# Fitting a nanobody to an exposed strand of a Bacillota RNA-binding protein

An exposed β-strand poses a mixed chemical problem. Its backbone needs hydrogen-bond partners at the proper distance and angle, while the nonpolar side chains beside it need a complementary surface to shield them from water. The target here, an RNA-binding protein from Bacillota (possibly a single domain of it), presented such a site to a 126-residue nanobody. All structures and binding effects described here were predicted by computer, and none was measured in a laboratory.

Target sequence: MCEANAYLLKNEKEELLMERVDRVVPQNGEIYLESIWGQRKTIAARIKELNLVDHRIILEPTQEGSI

Starting nanobody: QVQLQESGGGLVQAGGSLRLSCAASERSSSINSMGWFRQGPGKEREFAAAISLVVDFTYYADSVKGRFTISRDNDKNTVYLQMNSLKPDDTAVYYCAAPRRNELLSLIMGSDDLYWGQGTQVTVSS

A model of the two together, with the target as the first chain:
């Protein structure tokens, strides 16, 4: 229930970043993500959309953290 | 340990407004998110709104979107809930909450991994 797939939005296209994320921790200028399997990523992004009913997290890169 | 203190509850007529405040304790420098829950008479506690203290992010339950606004003090660990266009169904005890591990999904889903305030009563009369 508390898990969702995270996508990174680039040029209006959603690219899968991490499946079944169950921890989302905002940090200063970054978002830490962790999957149910312990996969970890920290990305310079903002949260554009959180839709837990559809199990989707949409992230948008910031100008300084775009890769 | 984090201690959360709500204030600003009261009695208001339908269509009116109230502003709630929640202050976090001196050990709150590690808190990255805060939110509001409410529990109406005979109902389960439900999520209302959340805000990040470290990034630009707010999130609202559908039942309060467009009427409630969550905001924060620029300096510190105080958040506010501006409640406009209040309805009798908004009558509830409003609780401030913060995630123990700074995890947003736990905050929004109301997991048992939250710090809770004592609550403040909001009563909206017809």

Numbering is sequential along each chain and follows no antibody convention. In the starting model, nanobody CDR3 residues E103 and L104 hydrogen-bonded to the backbone of target V24, while L105, I108 and M109 gathered around target L52. CDR2 covered target P26, I47 and L50, and N32 of CDR1 bonded to the backbone of target P26. Each variant was compared with the template, the best design up to that point.

## Variant 1: Y59I and L104V

The predicted outcome of Y59I with L104V was a loss of binding. In CDR2, I59 kept tyrosine's contact with target L50 and added I47, while V104 in CDR3 retained the backbone bond to target V24. However, the nanobody shifted, separating its N32 and V54 from target P26. Both new side chains branch near the backbone, which may have altered the fit, but neither could be blamed individually.

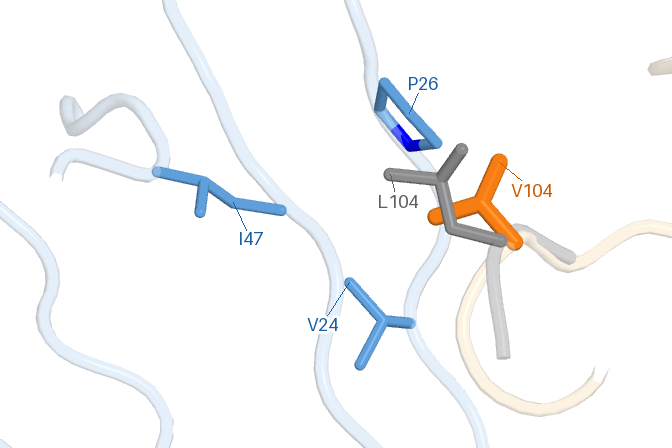
L104V is shown with the old side chain in gray, the new one in orange, and target V24, P26 and I47 in blue. In every panel, a dashed line is a polar contact in that particular model; the text goes by what most predictions agree on, which may be fewer bonds.

## Variant 2: N102P

In the N102P variant, the modelled interaction was weakened. This CDR3 asparagine had only grazed target V24 through P26. Proline brought a backbone hydrogen bond to target R23, but nanobody E103 lost its bond to target V24, as did N32 to target P26. Proline restricts backbone geometry and may have left the neighboring glutamate poorly placed.

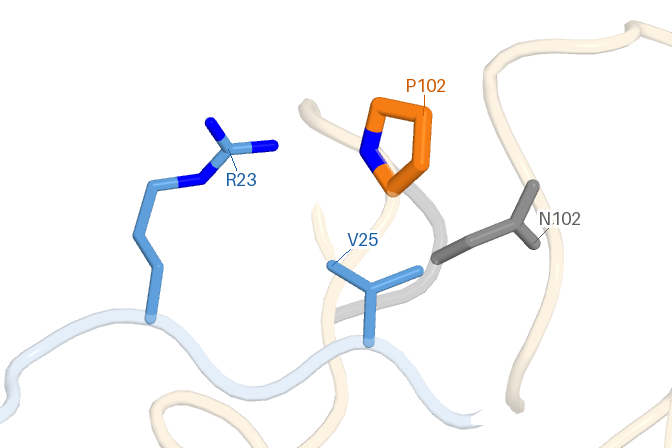
N102P is shown beside target R23 and V25.

## Variant 3: V54I

The V54I variant was predicted to bind less tightly than the template. Isoleucine in CDR2 met target P26 and Q27 just as valine had, so its extra carbon found no new partner. Meanwhile, the bond from nanobody N32 to target P26 disappeared.

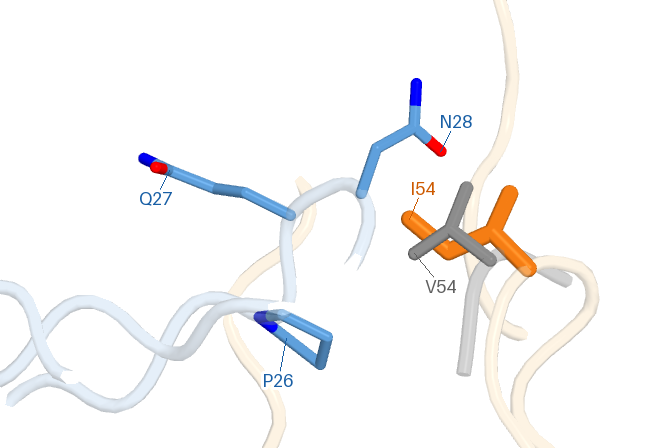
V54I is shown beside target P26, Q27 and N28.

## Variant 4: V54I and E103D

As a result of V54I with E103D, computed affinity was neither gained nor lost, and the template stood. I54 touched target Q27 but left P26. The shorter D103 gave up glutamate's packing against target V24 and V25, yet kept the R23 contact and the bond to the V24 backbone. Since V54I alone had been unfavorable, aspartate appeared to compensate.

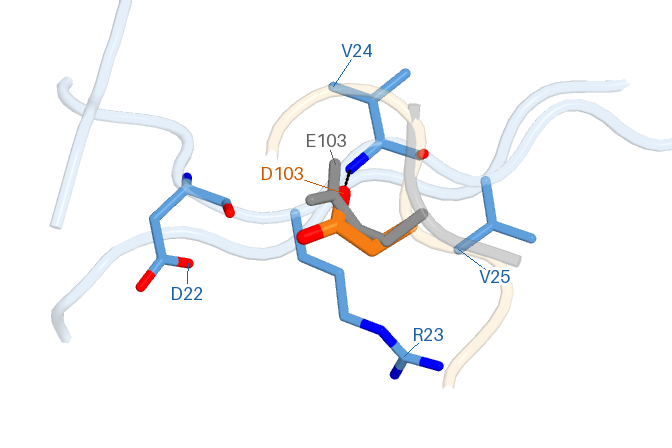
E103D is shown along target residues D22 through V25.

## Variant 5: N102P and E103D

The variant carrying N102P and E103D behaved as an improved binder in the predictions. P102 formed a backbone bond to target R23 and rested against V25, which asparagine had only brushed. D103 held the bond to target V24 that glutamate had lost next to proline in variant 2. The shorter side chain probably suited the stiffened loop, an example of one mutation's value depending on its neighbor. Both mutations entered the template.

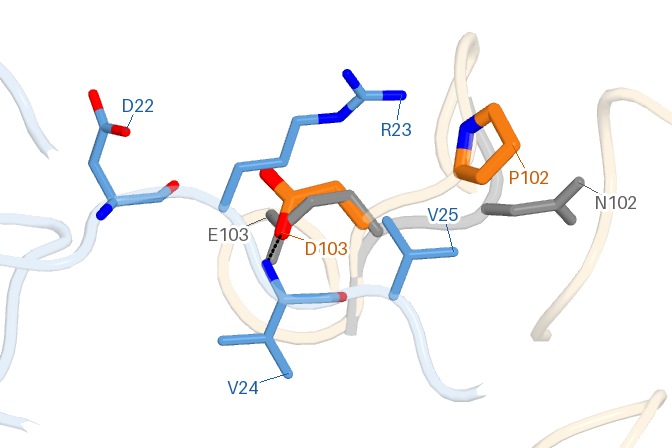
N102P and E103D are shown along target residues D22 through V25.

## Variant 6: Y59F and D103N

Together, Y59F and D103N were predicted to strengthen binding. Lacking a hydroxyl, F59 lost tyrosine's bond to the backbone of target L50, but lay against both L50 and L52. N103 kept the bond to target V24 and also bonded to the D22 backbone. An amide can donate hydrogen bonds as well as accept them, whereas a carboxylate only accepts, so asparagine plausibly matched the strand better. Both mutations were carried forward.

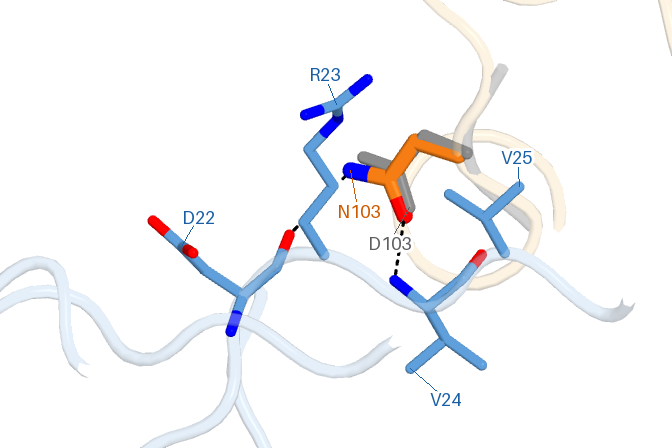
D103N is shown with target D22, R23, V24 and V25.

## Variant 7: V55I and N103E

The computed outcome of V55I with N103E was a large loss of binding. In the template, V55 of CDR2 had covered target P26 and Q27, and N103 had bonded to target D22 and V24. The variant could not be placed reliably on the target, so no new contacts were available to explain the loss or divide it between the mutations.

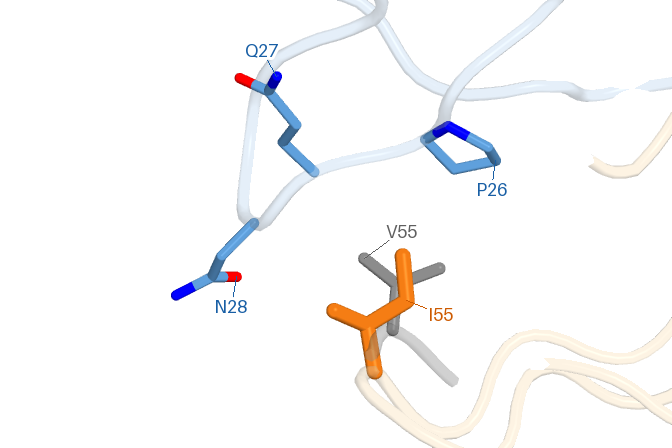
V55I is shown near target P26, Q27 and N28.

## Variant 8: F59Y

In the F59Y variant, the predicted interaction was preserved. Tyrosine regained its bond to the backbone of target L50 and relinquished target L52, which nanobody L105 picked up. Either aromatic ring therefore seemed adequate, and the template kept F59.

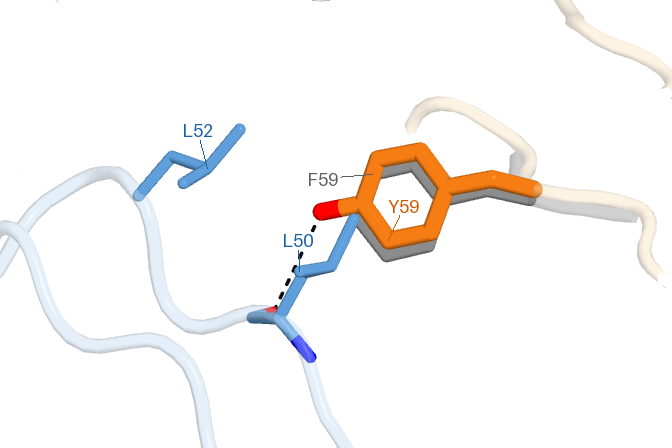
F59Y is shown beside target L50 and L52.

## Variant 9: N103D

The modelled complex with the N103D variant was less tight than that with the template. Aspartate still touched target R23 and bonded to V24, but the bond to the D22 backbone was gone. Its negative charge may also have been unwelcome near that acidic residue. Together with variant 8, this reversal pointed to asparagine as the source of the gain in variant 6.

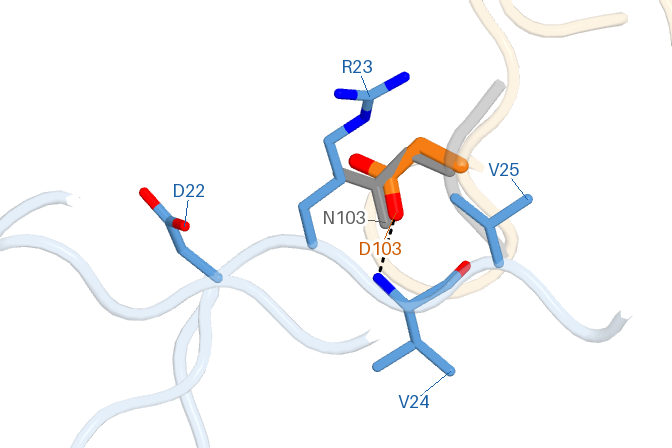
N103D is shown along target residues D22 through V25.

## Variant 10: S106G

As a result of S106G, predicted affinity rose. Neither serine nor glycine at this CDR3 position made a lasting contact with the target, so the contacts did not explain the gain. Glycine allows unusual backbone angles and may have eased the turn following nanobody L105. G106 joined the template.

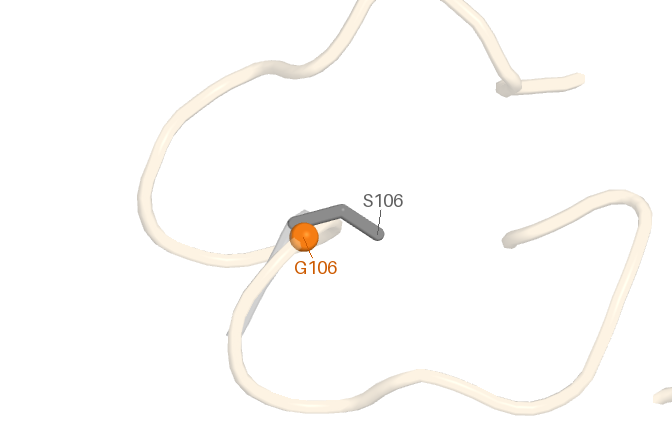
S106G is shown with no target residue near enough to be drawn.

## Variant 11: V54M and L104A

The variant carrying V54M and L104A was modelled as a severely compromised binder. V54 had skimmed target P26 through N28, whereas methionine found no stable partner. A104 retained the backbone bond to target V24 and contact with P26, but nanobody V55 lost its hold on that proline. Thinner nonpolar cover around target P26 was a plausible cause, although the mutations were not tested separately.

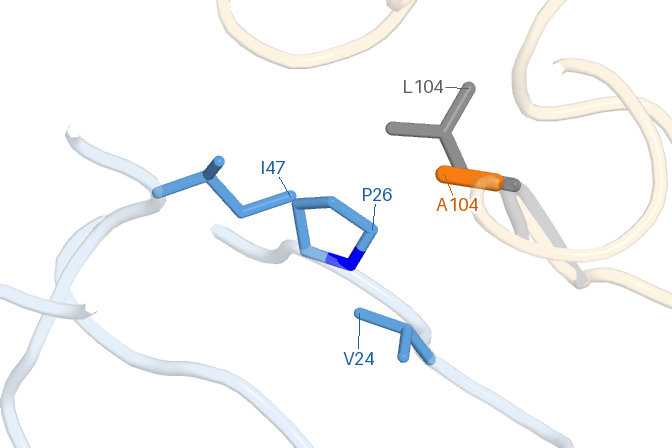
L104A is shown with target V24, P26 and I47.

## Variant 12: N32Y

N32Y was predicted to leave binding essentially unchanged. In CDR1, tyrosine turned a glancing contact with target V25 into firmer packing. The added contact brought no evident benefit, and the template kept N32.

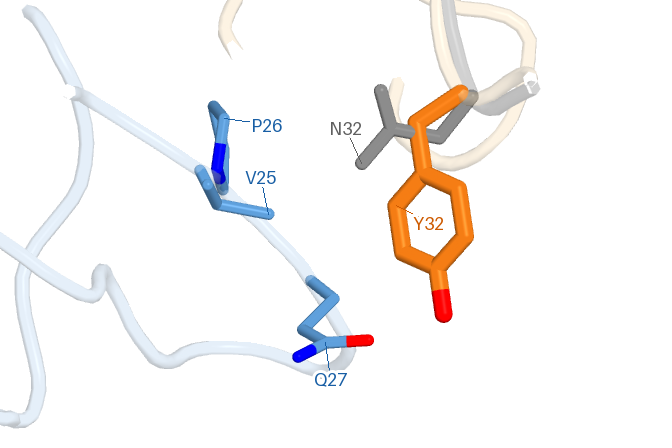
N32Y is shown near target V25, P26 and Q27.

## Variant 13: V55I and S111H

The predicted outcome of V55I with S111H was a large loss of binding. I55 kept valine's contacts with target P26 and Q27, while H111 in CDR3 scarcely reached target C2, against which serine had rested. These small changes did not account for so large an effect. V55I had now appeared in two strongly disfavored variants, which made it suspect without isolating it.

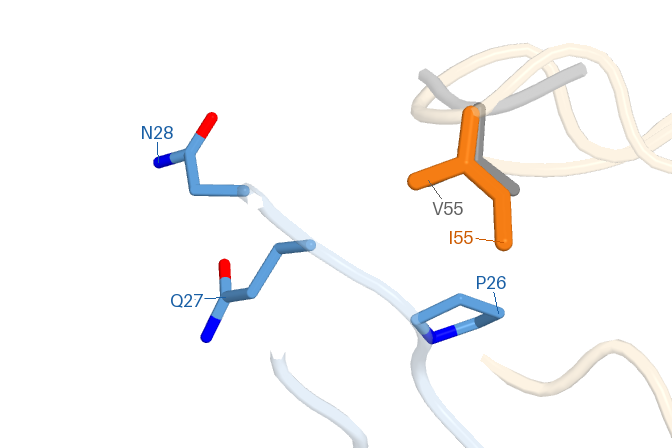
V55I is shown beside target P26, Q27 and N28.

## Variant 14: N32H and N103P

With N32H and N103P, the computed interaction was greatly weakened. N32 had been at the margin of target V25, whereas N103 had bonded to target D22 and V24. No dependable arrangement of the new complex emerged. Proline, which lacks the side-chain amide, was the likelier cause, but this pair could not establish that.

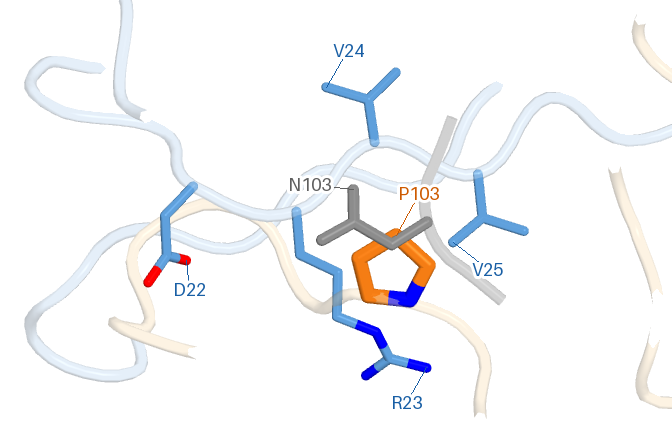
N103P is shown near target D22 through V25, with the variant superimposed on the earlier design's pose.

## Variant 15: F59T and R101D

The variant with F59T and R101D was predicted to bind far less tightly than the template. In CDR3, D101 replaced a like-charge encounter with target R23 by a salt bridge, but nanobody P102 lost its backbone bond to that arginine, and L105 left target V21. The small T59 hardly reached target L50, where phenylalanine had covered both L50 and L52. The salt bridge apparently could not offset these losses, and its value alone remained unknown.

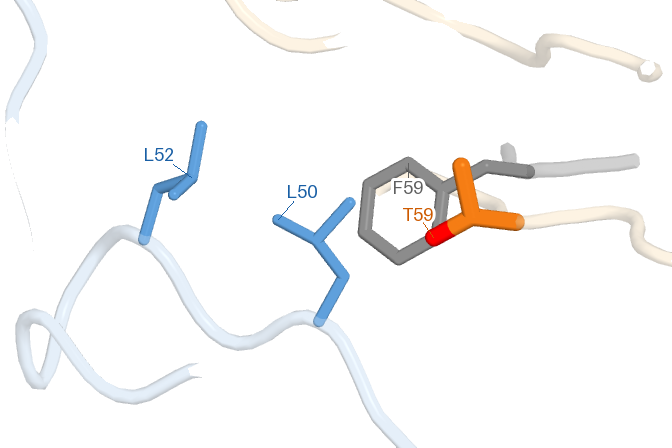
F59T is shown beside target L50 and L52.

## Variant 16: F59Y and N103E

As a result of F59Y with N103E, computed affinity fell sharply. Y59 kept the contacts with target L50 and L52. E103 still touched target R23 but lost asparagine's bonds to the D22 and V24 backbone. Because F59Y had been neutral on an earlier template, glutamate was the probable cause, perhaps being too long for this spacing as well as unable to donate a hydrogen bond.

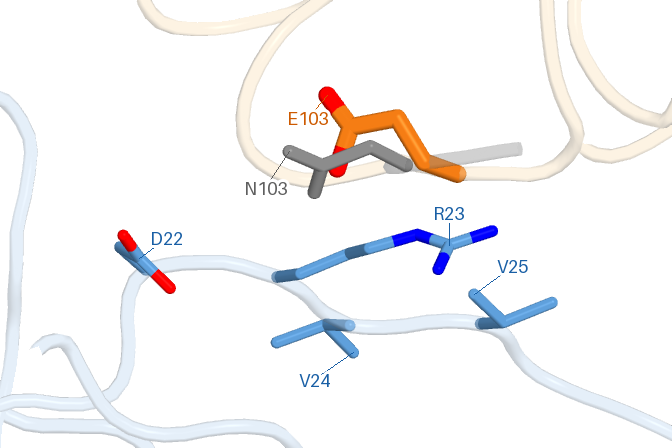
N103E is shown along target residues D22 through V25.

## Variant 17: N103P

Variant N103P behaved as a severely compromised binder in the predictions. The mutation removed the amide that had bonded to target D22 and V24, and no trustworthy binding position was found. Proline alone was thus sufficient for a loss like that in variant 14. Directly after nanobody P102, it may also have distorted the loop.

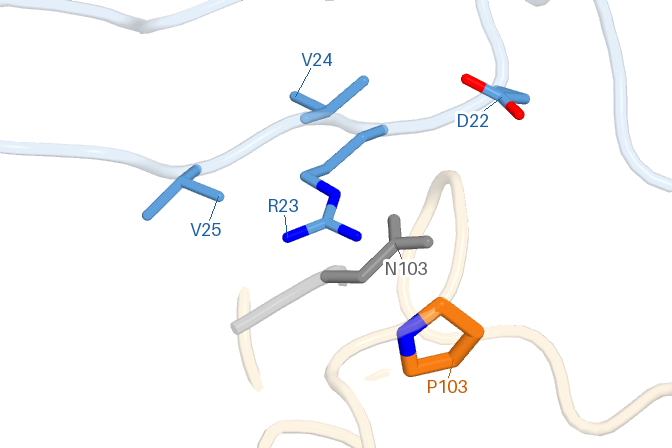
N103P is shown with target D22, R23, V24 and V25.

## The design carrying Y59F, N102P, E103N and S106G

The best design was variant 10, which differed from the starting nanobody by these four mutations. It was predicted to bind far better than the start, and its interface was modelled with confidence.

Final nanobody: QVQLQESGGGLVQAGGSLRLSCAASERSSSINSMGWFRQGPGKEREFAAAISLVVDFTFYADSVKGRFTISRDNDKNTVYLQMNSLKPDDTAVYYCAAPRRPNLLGLIMGSDDLYWGQGTQVTVSS

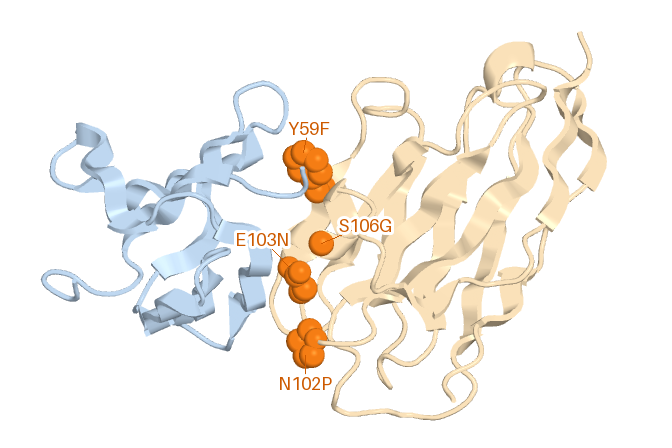
The whole final complex is shown with the target in pale blue, the nanobody in pale orange, and the side chains that differ from the start as orange spheres.

## What the target asked of a binder

The predictions favored a CDR3 that followed the target strand from D22 to V25. Nanobody P102 and L104 supplied backbone hydrogen bonds, and position 103 called for a short, neutral amide. Asparagine was preferred there to aspartate, while glutamate and proline were choices to avoid. Proline at 102 was favored only in company with a shortened residue 103, and glycine at 106 helped without any steady contact.

Around this polar center, the favored design presented nonpolar side chains. Nanobody V55 and L104 covered target P26, F57 met target I47, and L105 lay among target V21, V24 and I57. Nanobody F59 and I108 covered target L50 and L52, with either phenylalanine or tyrosine acceptable at 59, while M109 and S111 met target C2. The predictions gave no support to enlarging nanobody V54 or V55, shrinking L104 or removing the ring at 59, although most of that evidence came from paired mutations. Nor did they reward a new salt bridge when it came with the loss of existing packing and backbone bonding.